# Reading a Mixed Greasy and Charged Surface: A Helical Binder for Elongation Factor 1-beta

Elongation factor 1-beta, which helps recharge its partner elongation factor with GTP during protein synthesis, offers a binder an awkward surface. Greasy side chains lie among charged ones of both signs, so a binder must cover the first without leaving the second unpaired. Both the structures and the binding outcomes below were computed from models of the two proteins together; none was measured.

Target sequence: MGEVVALIRVMPTNILDDNQMEELKDKVKSRIKEPARLARIDIKDIAFGLRALDVTVVVPDAEGGVDPIAEDISSIEGVESAEVIDVGRI

Starting binder sequence: MSEEELRRRVEEIILEFVRTGDAERLEREFRRLLDEAGSEEGKRRVVAQFKEAMVALGLLLKRLARSRRERRRSERLFKNLRDVFIRVMQAQ

Predicted complex (target, then binder):
Amino acid sequence: MGEVVALIRVMPTNILDDNQMEELKDKVKSRIKEPARLARIDIKDIAFGLRALDVTVVVPDAEGGVDPIAEDISSIEGVESAEVIDVGRI
Amino acid sequence: MSEEELRRRVEEIILEFVRTGDAERLEREFRRLLDEAGSEEGKRRVVAQFKEAMVALGLLLKRLARSRRERRRSERLFKNLRDVFIRVMQAQ
């Protein structure tokens, strides 16, 4: 019985400064609740000054549930999209 | 080539296209970058960076257009960019 590790790319609607990026990180953290856990959040330079959050979450295999997490994050004001871009089992 | 250097080179190629509308030059520079990559892994990194940069440009152009005229111009520009990308991918 294992866990699924997923990478969710969170794209803001606009270019955010460092303070705004930290605020977005906090909002994303608040949306990740048991049985899922947040493993890490990385800031990724995309292009033209636009940055994204690469959010790594771990979810119990039995729940099948990364998509609800991504959907919840996508509902945050100022988020353009939250897409699962990688999935692996551990 | 580092990921930061690759991103900057792709940005420069795309920004030149945004300034000039020169699709032929865009295509040549994209192909040149693919040739410089040399390896299959290097080529995959170049393609991935172009995709990411096009996504970012699309979002920013959508955000920055202030009039119907600007939106139409941005849409044409993006369509031409995507058409070049598709042409180069078909040749690979």
């Amino acid at each position: 019985m294992g866990e699924v590790v997923a990478l969710i790319r969170v794209m803001p609607t606009n270019i955010l400064d460092d303070n705004q990026m930290e605020e977005l990180k906090d909002k994303v953290k608040s949306r990740i609740k048991e049985p899922a856990r947040l493993a890490r959040i990385d800031i990724k330079d995309i292009a033209f000054g636009l940055r994204a959050l690469d959010v790594t979450v771990v979810v119990p295999d039995a729940e099948g549930g990364v998509d609800p997490i991504a959907e919840d994050i996508s509902s945050i004001e100022g988020v353009e999209s939250a897409e699962v871009i990688d999935v692996g089992r551990i | 080539m580092s990921e930061e250097e690759l991103r900057r080179r792709v940005e420069e190629i795309i920004l030149e296209f945004v300034r000039t509308g020169d699709a032929e030059r865009l295509e040549r520079e994209f192909r040149r970058l693919l040739d410089e990559a040399g390896s299959e892994e290097g080529k995959r990194r170049v393609v991935a960076q172009f995709k990411e940069a096009m996504v970012a440009l699309g979002l920013l152009l959508k955000r920055l257009a202030r009039s119907r005229r600007e939106r139409r111009r941005s849409e044409r520009l993006f369509k031409n960019l995507r058409d070049v990308f598709i042409r180069v991918m078909q040749a690979q």

On the target, strand residues Arg9, Met11, Asp45, Ile46, Ala47, Leu50, Glu80, Glu83 and Ile85 form most of the site, and Thr13, Asn14, Ile15 and Phe48 lie in loops. The binder, a 92-residue minibinder, meets them with helices 1 and 3. Each design below altered the running best, the most favorable version so far.

## Helix 1 beside Phe48

The first design joined two helix 1 mutations, glutamate 3 to alanine and glutamate 11 to arginine. Glu3 had only grazed the target's Lys44. Glu11 had packed on the target's Ala47 and Phe48 and hydrogen-bonded to the backbone of Phe48. The double variant's affinity probably sank far below the running best, which stayed as it was. The model no longer settled on a dependable placement for the binder. Arginine's reversed charge may have been unable to replace Glu11's role, but the pair leaves the blame undivided.

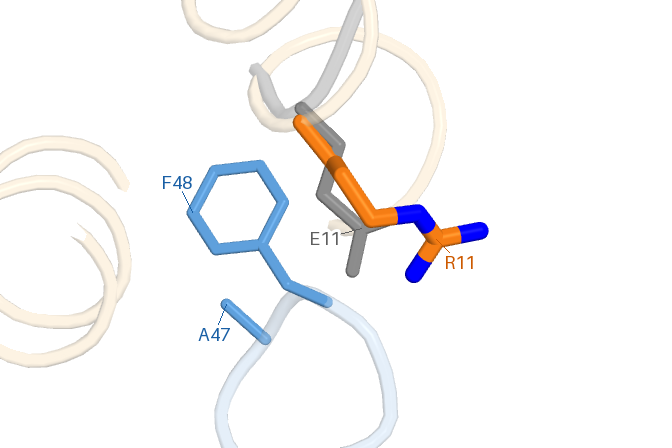
Binder mutation glutamate 11 to arginine near target residues Ala47 and Phe48, with the variant laid onto the earlier pose (old side chain gray, new one orange, target residues blue). Throughout, dashed lines are the polar contacts of just the one model drawn; only those that persist from model to model count as bonds in the text.

## Position 52 and the Target's Arg9

The next design combined isoleucine 14 to tyrosine, in helix 1, with glutamate 52 to glutamine, in helix 3. Ile14 had packed on the target's Phe48, while Glu52 had formed a salt bridge with the target's Arg9. Predicted affinity for the double variant went down, and the starting design remained the running best. Tyr14 still packed on Phe48; Gln52 hydrogen-bonded to Arg9 and touched Ile46. Losing the charge pairing at Arg9 may have contributed, though the mutations were not tested apart.

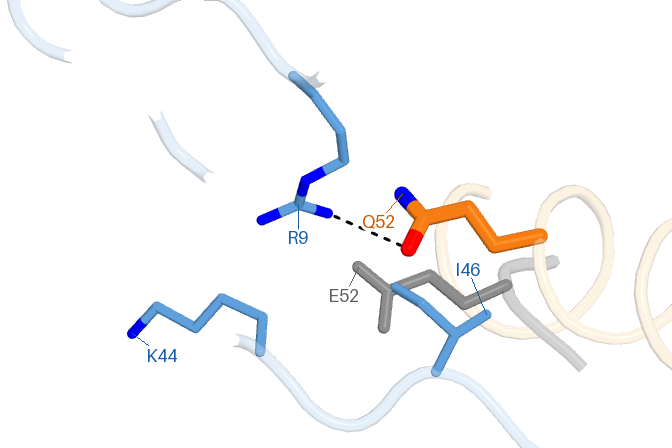
Binder mutation glutamate 52 to glutamine near target residues Arg9, Lys44 and Ile46.

Another design changed the same position alone, glutamate 52 to tryptophan, again replacing the salt bridge with Arg9. With tryptophan there, the predicted association of this binder with the target seemed to improve greatly, and the mutation was carried forward. Trp52 packed on the target's Arg9, Met11, Glu83 and Ile85, while the binder's neighboring Lys51 gained a salt bridge with Glu83. A large aromatic side chain probably repaid the lost charge pair by covering more of this mixed surface.

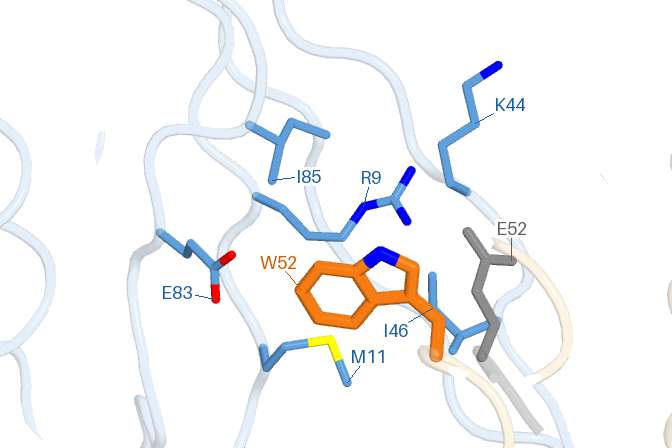
Binder mutation glutamate 52 to tryptophan near target residues Arg9, Met11, Glu83 and Ile85.

## Position 62 and the Target's Glu80

Farther along helix 3, Lys62 formed a salt bridge with the target's Glu80. The mutation lysine 62 to glutamate reversed the charge. This variant's modelled affinity probably sank below the running best, which kept its lysine. Glu62 held no steady contact with the target, even though a few contacts appeared elsewhere. Two negative charges facing each other would be expected to repel.

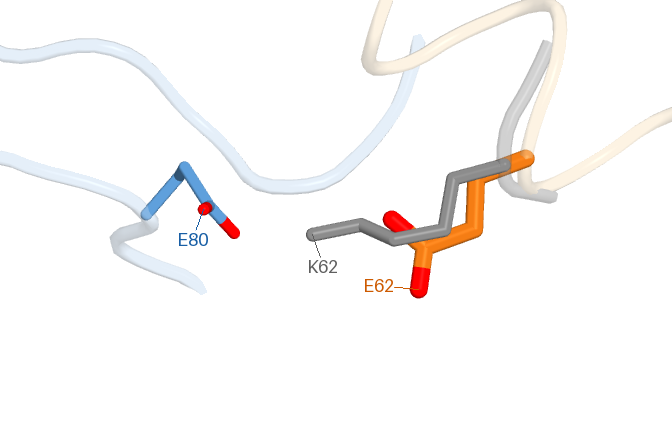
Binder mutation lysine 62 to glutamate near target residue Glu80.

A further design made lysine 62 to phenylalanine, exchanging the same charged partner of Glu80 for an aromatic ring. Predicted affinity for this variant went down, and the mutation was dropped. Phe62 found no lasting contact. An uncharged ring cannot pair with Glu80, which probably explains the loss.

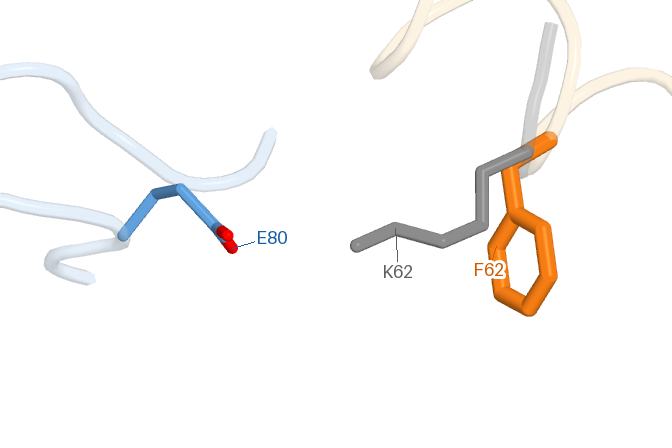
Binder mutation lysine 62 to phenylalanine near target residue Glu80.

## The Inner Face of Helix 3

Val55 only brushed the target's Met11. The mutation valine 55 to serine made this side chain smaller and polar. With serine 55, the predicted association of this binder with the target seemed to hold about level, and the running best kept valine. Ser55 made no steady contact. Since Val55 had contributed so little contact, there was probably little to lose.

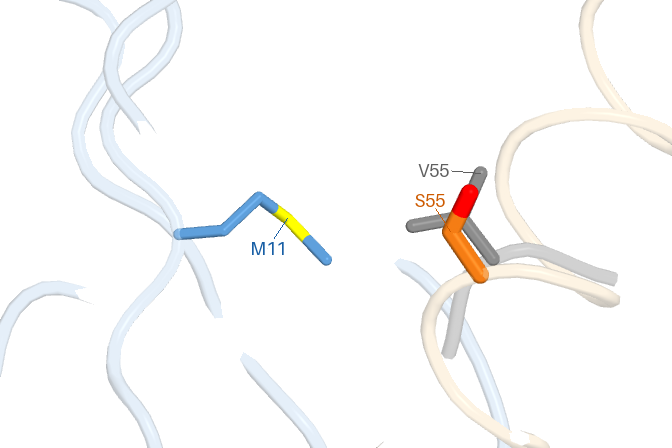
Binder mutation valine 55 to serine near target residue Met11.

The following design trimmed two side chains, with alanine 56 to glycine and leucine 59 to alanine. Ala56 had packed on the target's Leu50, and Leu59 on its Glu80. The double variant's modelled affinity probably sank below the running best, which was retained. Gly56 made only glancing contacts, and Ala59 shifted to Asn14 and Ile15. The smaller side chains may have covered the surface less well, but the two effects cannot be separated.

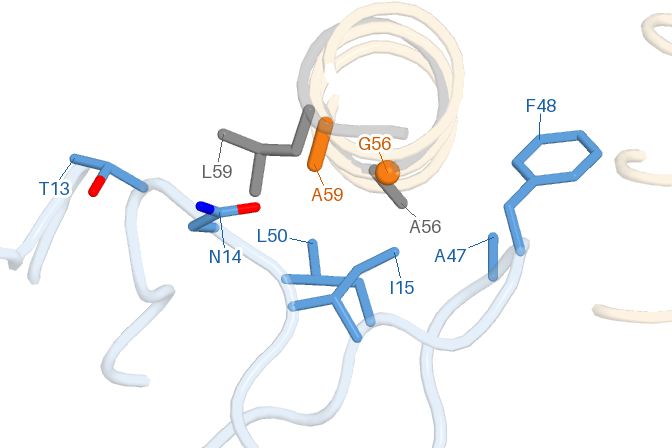
Binder mutations alanine 56 to glycine and leucine 59 to alanine near target residues Asn14, Ile15, Ala47, Phe48 and Leu50, with the old binder laid onto the new pose.

Position 56 was then enlarged, alanine 56 to valine, together with glutamate 3 to glutamine in helix 1. Ala56 had packed on the target's Leu50; Glu3 had lightly touched its Lys44. Predicted affinity for the double variant went down sharply, so neither mutation was kept. No reliable pose emerged, leaving no contacts to explain the result. Extra bulk at position 56 is one possible cause, but the pairing leaves it unproven.

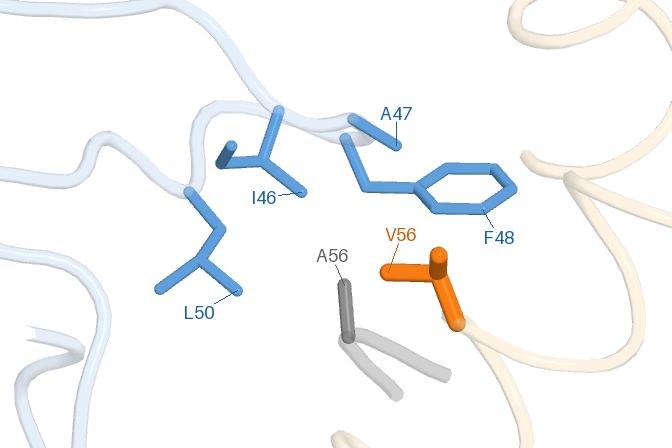
Binder mutation alanine 56 to valine near target residues Ile46, Ala47, Phe48 and Leu50.

Another pair placed arginine 7 to histidine in helix 1 and leucine 59 to phenylalanine in helix 3. Arg7 had packed on the target's Asp45 and Ile46 and formed a salt bridge with Asp45; Leu59 had packed on Glu80. With both changes, the predicted association of this binder with the target seemed to deteriorate badly, and the running best stood. His7 merely skimmed Asp45 and Ile46, while Phe59 reached both Met11 and Glu80. The weakened contact with Asp45 may have mattered more than the added ring contact, although the pair does not settle it.

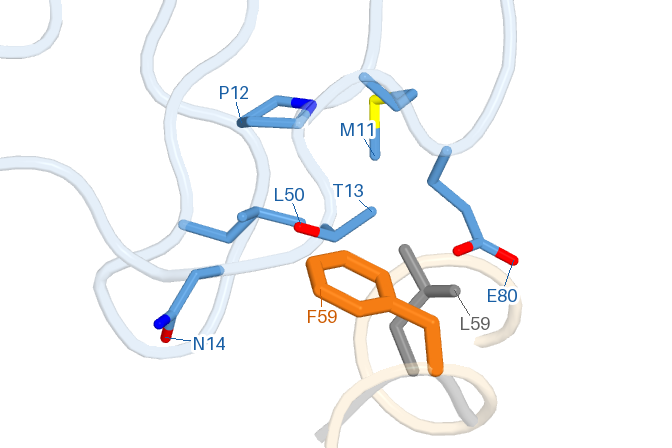
Binder mutation leucine 59 to phenylalanine near target residues Met11, Leu50 and Glu80.

Leu57 packed on the target's Phe48. The mutation leucine 57 to lysine put a charged side chain there. This variant's modelled affinity probably sank far below the running best, which kept leucine. The model gave no trustworthy pose. A positive charge is probably a poor substitute for a greasy side chain against Phe48.

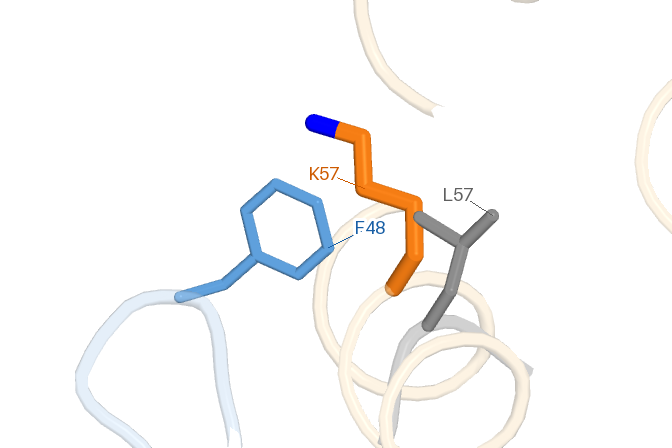
Binder mutation leucine 57 to lysine near target residue Phe48.

## The Edge Along Ile46 and Phe48

Near the start of helix 3, Gln49 hydrogen-bonded to the backbone of the target's Ile46. The mutation glutamine 49 to leucine kept a similar size but removed the polar group. Predicted affinity for this variant went down, and glutamine was retained. Leu49 made no steady contact, and the binder's Arg7 lost its packing on Ile46. Leucine's side chain cannot form the hydrogen bond, a likely reason for the loss.

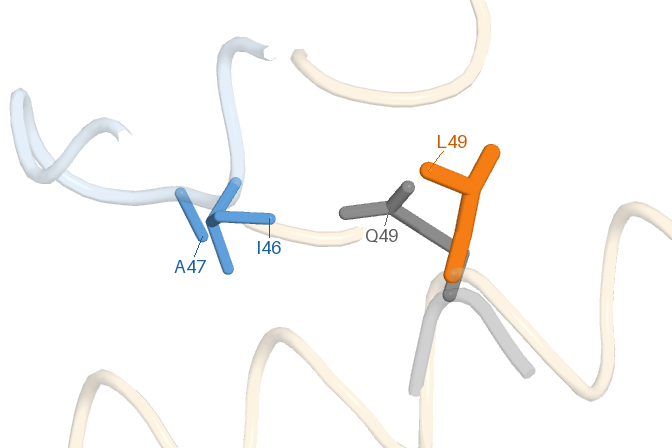
Binder mutation glutamine 49 to leucine near target residues Ile46 and Ala47.

The next design joined glutamate 11 to phenylalanine, in helix 1, with arginine 63 to threonine, in helix 3. Glu11 had packed on the target's Ala47 and Phe48 and hydrogen-bonded to the Phe48 backbone; Arg63 had packed on Asn14. With both changes, the predicted association of this binder with the target seemed to deteriorate badly, leaving the running best in place. Again there was no dependable pose. Phenylalanine cannot replace glutamate's side-chain hydrogen bond, but the contribution of threonine 63 is unknown.

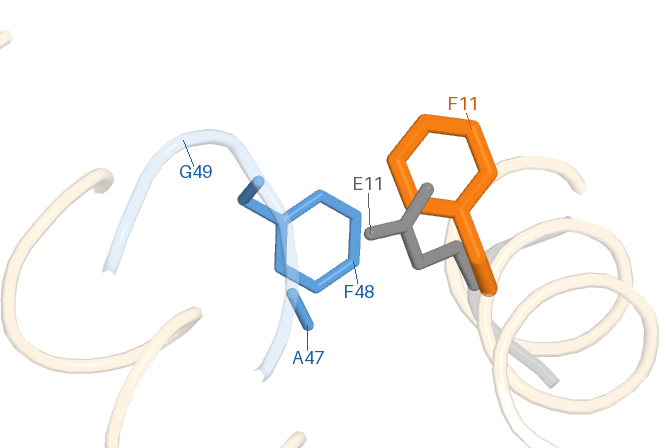
Binder mutation glutamate 11 to phenylalanine near target residues Ala47, Phe48 and Gly49.

Position 49 was changed again, this time glutamine 49 to phenylalanine, at the same hydrogen bond to the Ile46 backbone. This variant's modelled affinity probably sank far below the running best, which still carried glutamine. Phe49 did pack on Ile46, but the binder's Arg7 lost its salt bridge with Asp45 and Trp52 lost its contact with Glu83. The added greasy contact probably did not repay the lost polar ones.

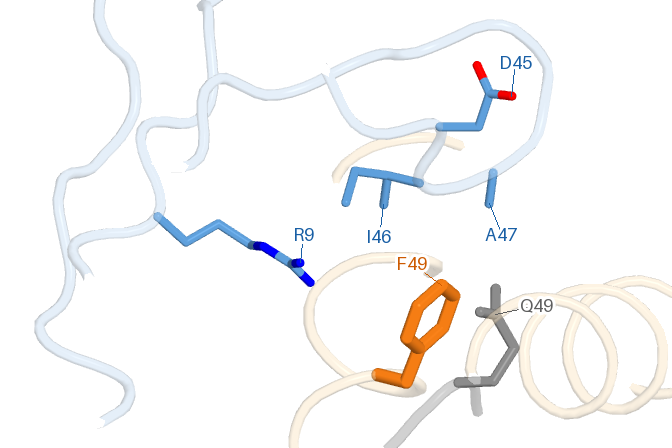
Binder mutation glutamine 49 to phenylalanine near target residues Arg9, Asp45, Ile46 and Ala47.

## From Glu80 to the Thr13–Asn14 Loop

Two neighbors in helix 3 were changed together, lysine 62 to arginine and arginine 63 to asparagine. Lys62 had formed its salt bridge with the target's Glu80, and Arg63 had packed on Asn14. Predicted affinity for the double variant went up, and both mutations were carried forward. Arg62 kept the salt bridge, while Asn63 hydrogen-bonded to Asn14 and to the backbone of Thr13. Asparagine's small polar side chain may suit this polar loop, though the gain belongs to the pair.

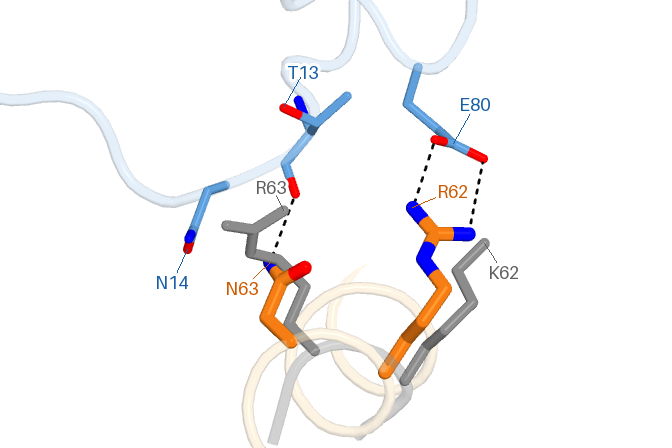
Binder mutations lysine 62 to arginine and arginine 63 to asparagine near target residues Thr13, Asn14 and Glu80.

The next design tested arginine 62 to serine, replacing the new partner of Glu80 with a short, neutral side chain. With serine 62, the predicted association of this binder with the target seemed to deteriorate, and arginine stayed in the running best. Ser62 made no steady contact. The missing positive charge probably accounts for the drop.

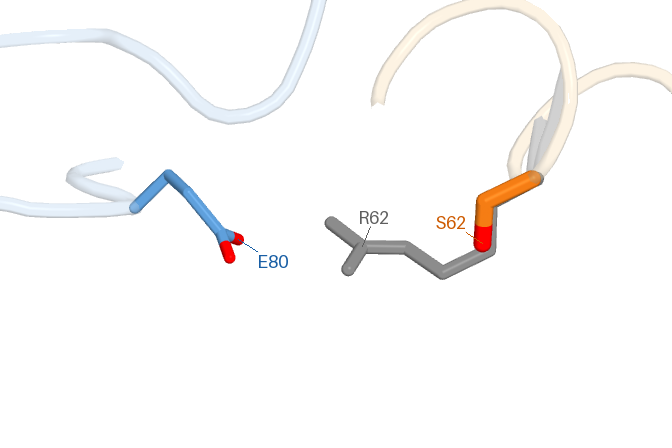
Binder mutation arginine 62 to serine near target residue Glu80.

## Helix 3 Between Phe48 and Met11

This design paired leucine 57 to methionine with leucine 59 to isoleucine. Leu57 had packed on the target's Phe48, and Leu59 on its Glu80. The double variant's modelled affinity probably rose above the running best, and both mutations were adopted. Met57 still packed on Phe48, while Ile59 touched Met11, Thr13, Leu50 and Glu80. The broader contact around Ile59 may have helped, even though the binder's Leu60 lost its contacts with Ile15 and Phe48.

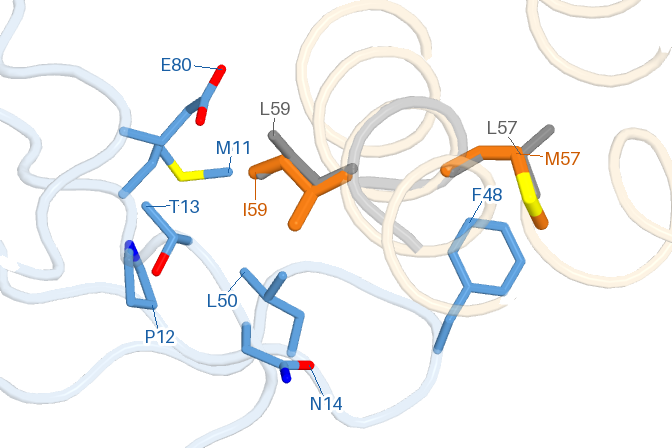
Binder mutations leucine 57 to methionine and leucine 59 to isoleucine near target residues Met11, Thr13, Phe48, Leu50 and Glu80.

That last design was the overall best, with a predicted affinity far above the starting design's. It carried Trp52, Met57, Ile59, Arg62 and Asn63.

Final binder sequence: MSEEELRRRVEEIILEFVRTGDAERLEREFRRLLDEAGSEEGKRRVVAQFKWAMVAMGILLRNLARSRRERRRSERLFKNLRDVFIRVMQAQ

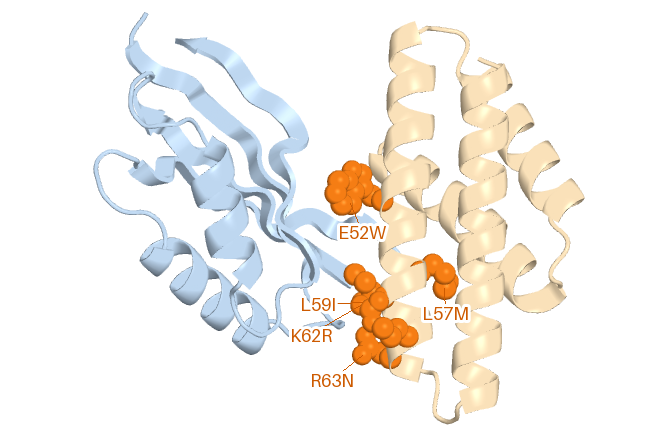
The whole final complex, with the target pale blue, the binder pale orange and the side chains that differ from the start shown as orange spheres.

## What This Target Wants from a Binder

The predictions favor a large aromatic side chain at binder position 52, where tryptophan spans the target's Arg9, Met11, Glu83 and Ile85. This was the clearest single gain. At position 62 they favor a positive charge facing Glu80: lysine and arginine both kept the salt bridge, while glutamate, phenylalanine and serine all lost it and fared worse.

Position 49 calls for glutamine, whose side chain reaches the Ile46 backbone; neither leucine nor phenylalanine was an adequate replacement. Position 57 needs a greasy side chain against Phe48. Leucine and methionine both served, whereas lysine is best avoided.

Other lessons are more tentative because the mutations came in pairs. Isoleucine at 59 and asparagine at 63 appeared in favorable pairs, and alanine at 56 looks safer than glycine or valine. On helix 1, keeping Glu11 beside Phe48 and Arg7 beside Asp45 and Ile46 seems prudent. Position 55 tolerated serine when valine barely touched Met11, but valine packed there in the final model, so that tolerance may not carry over.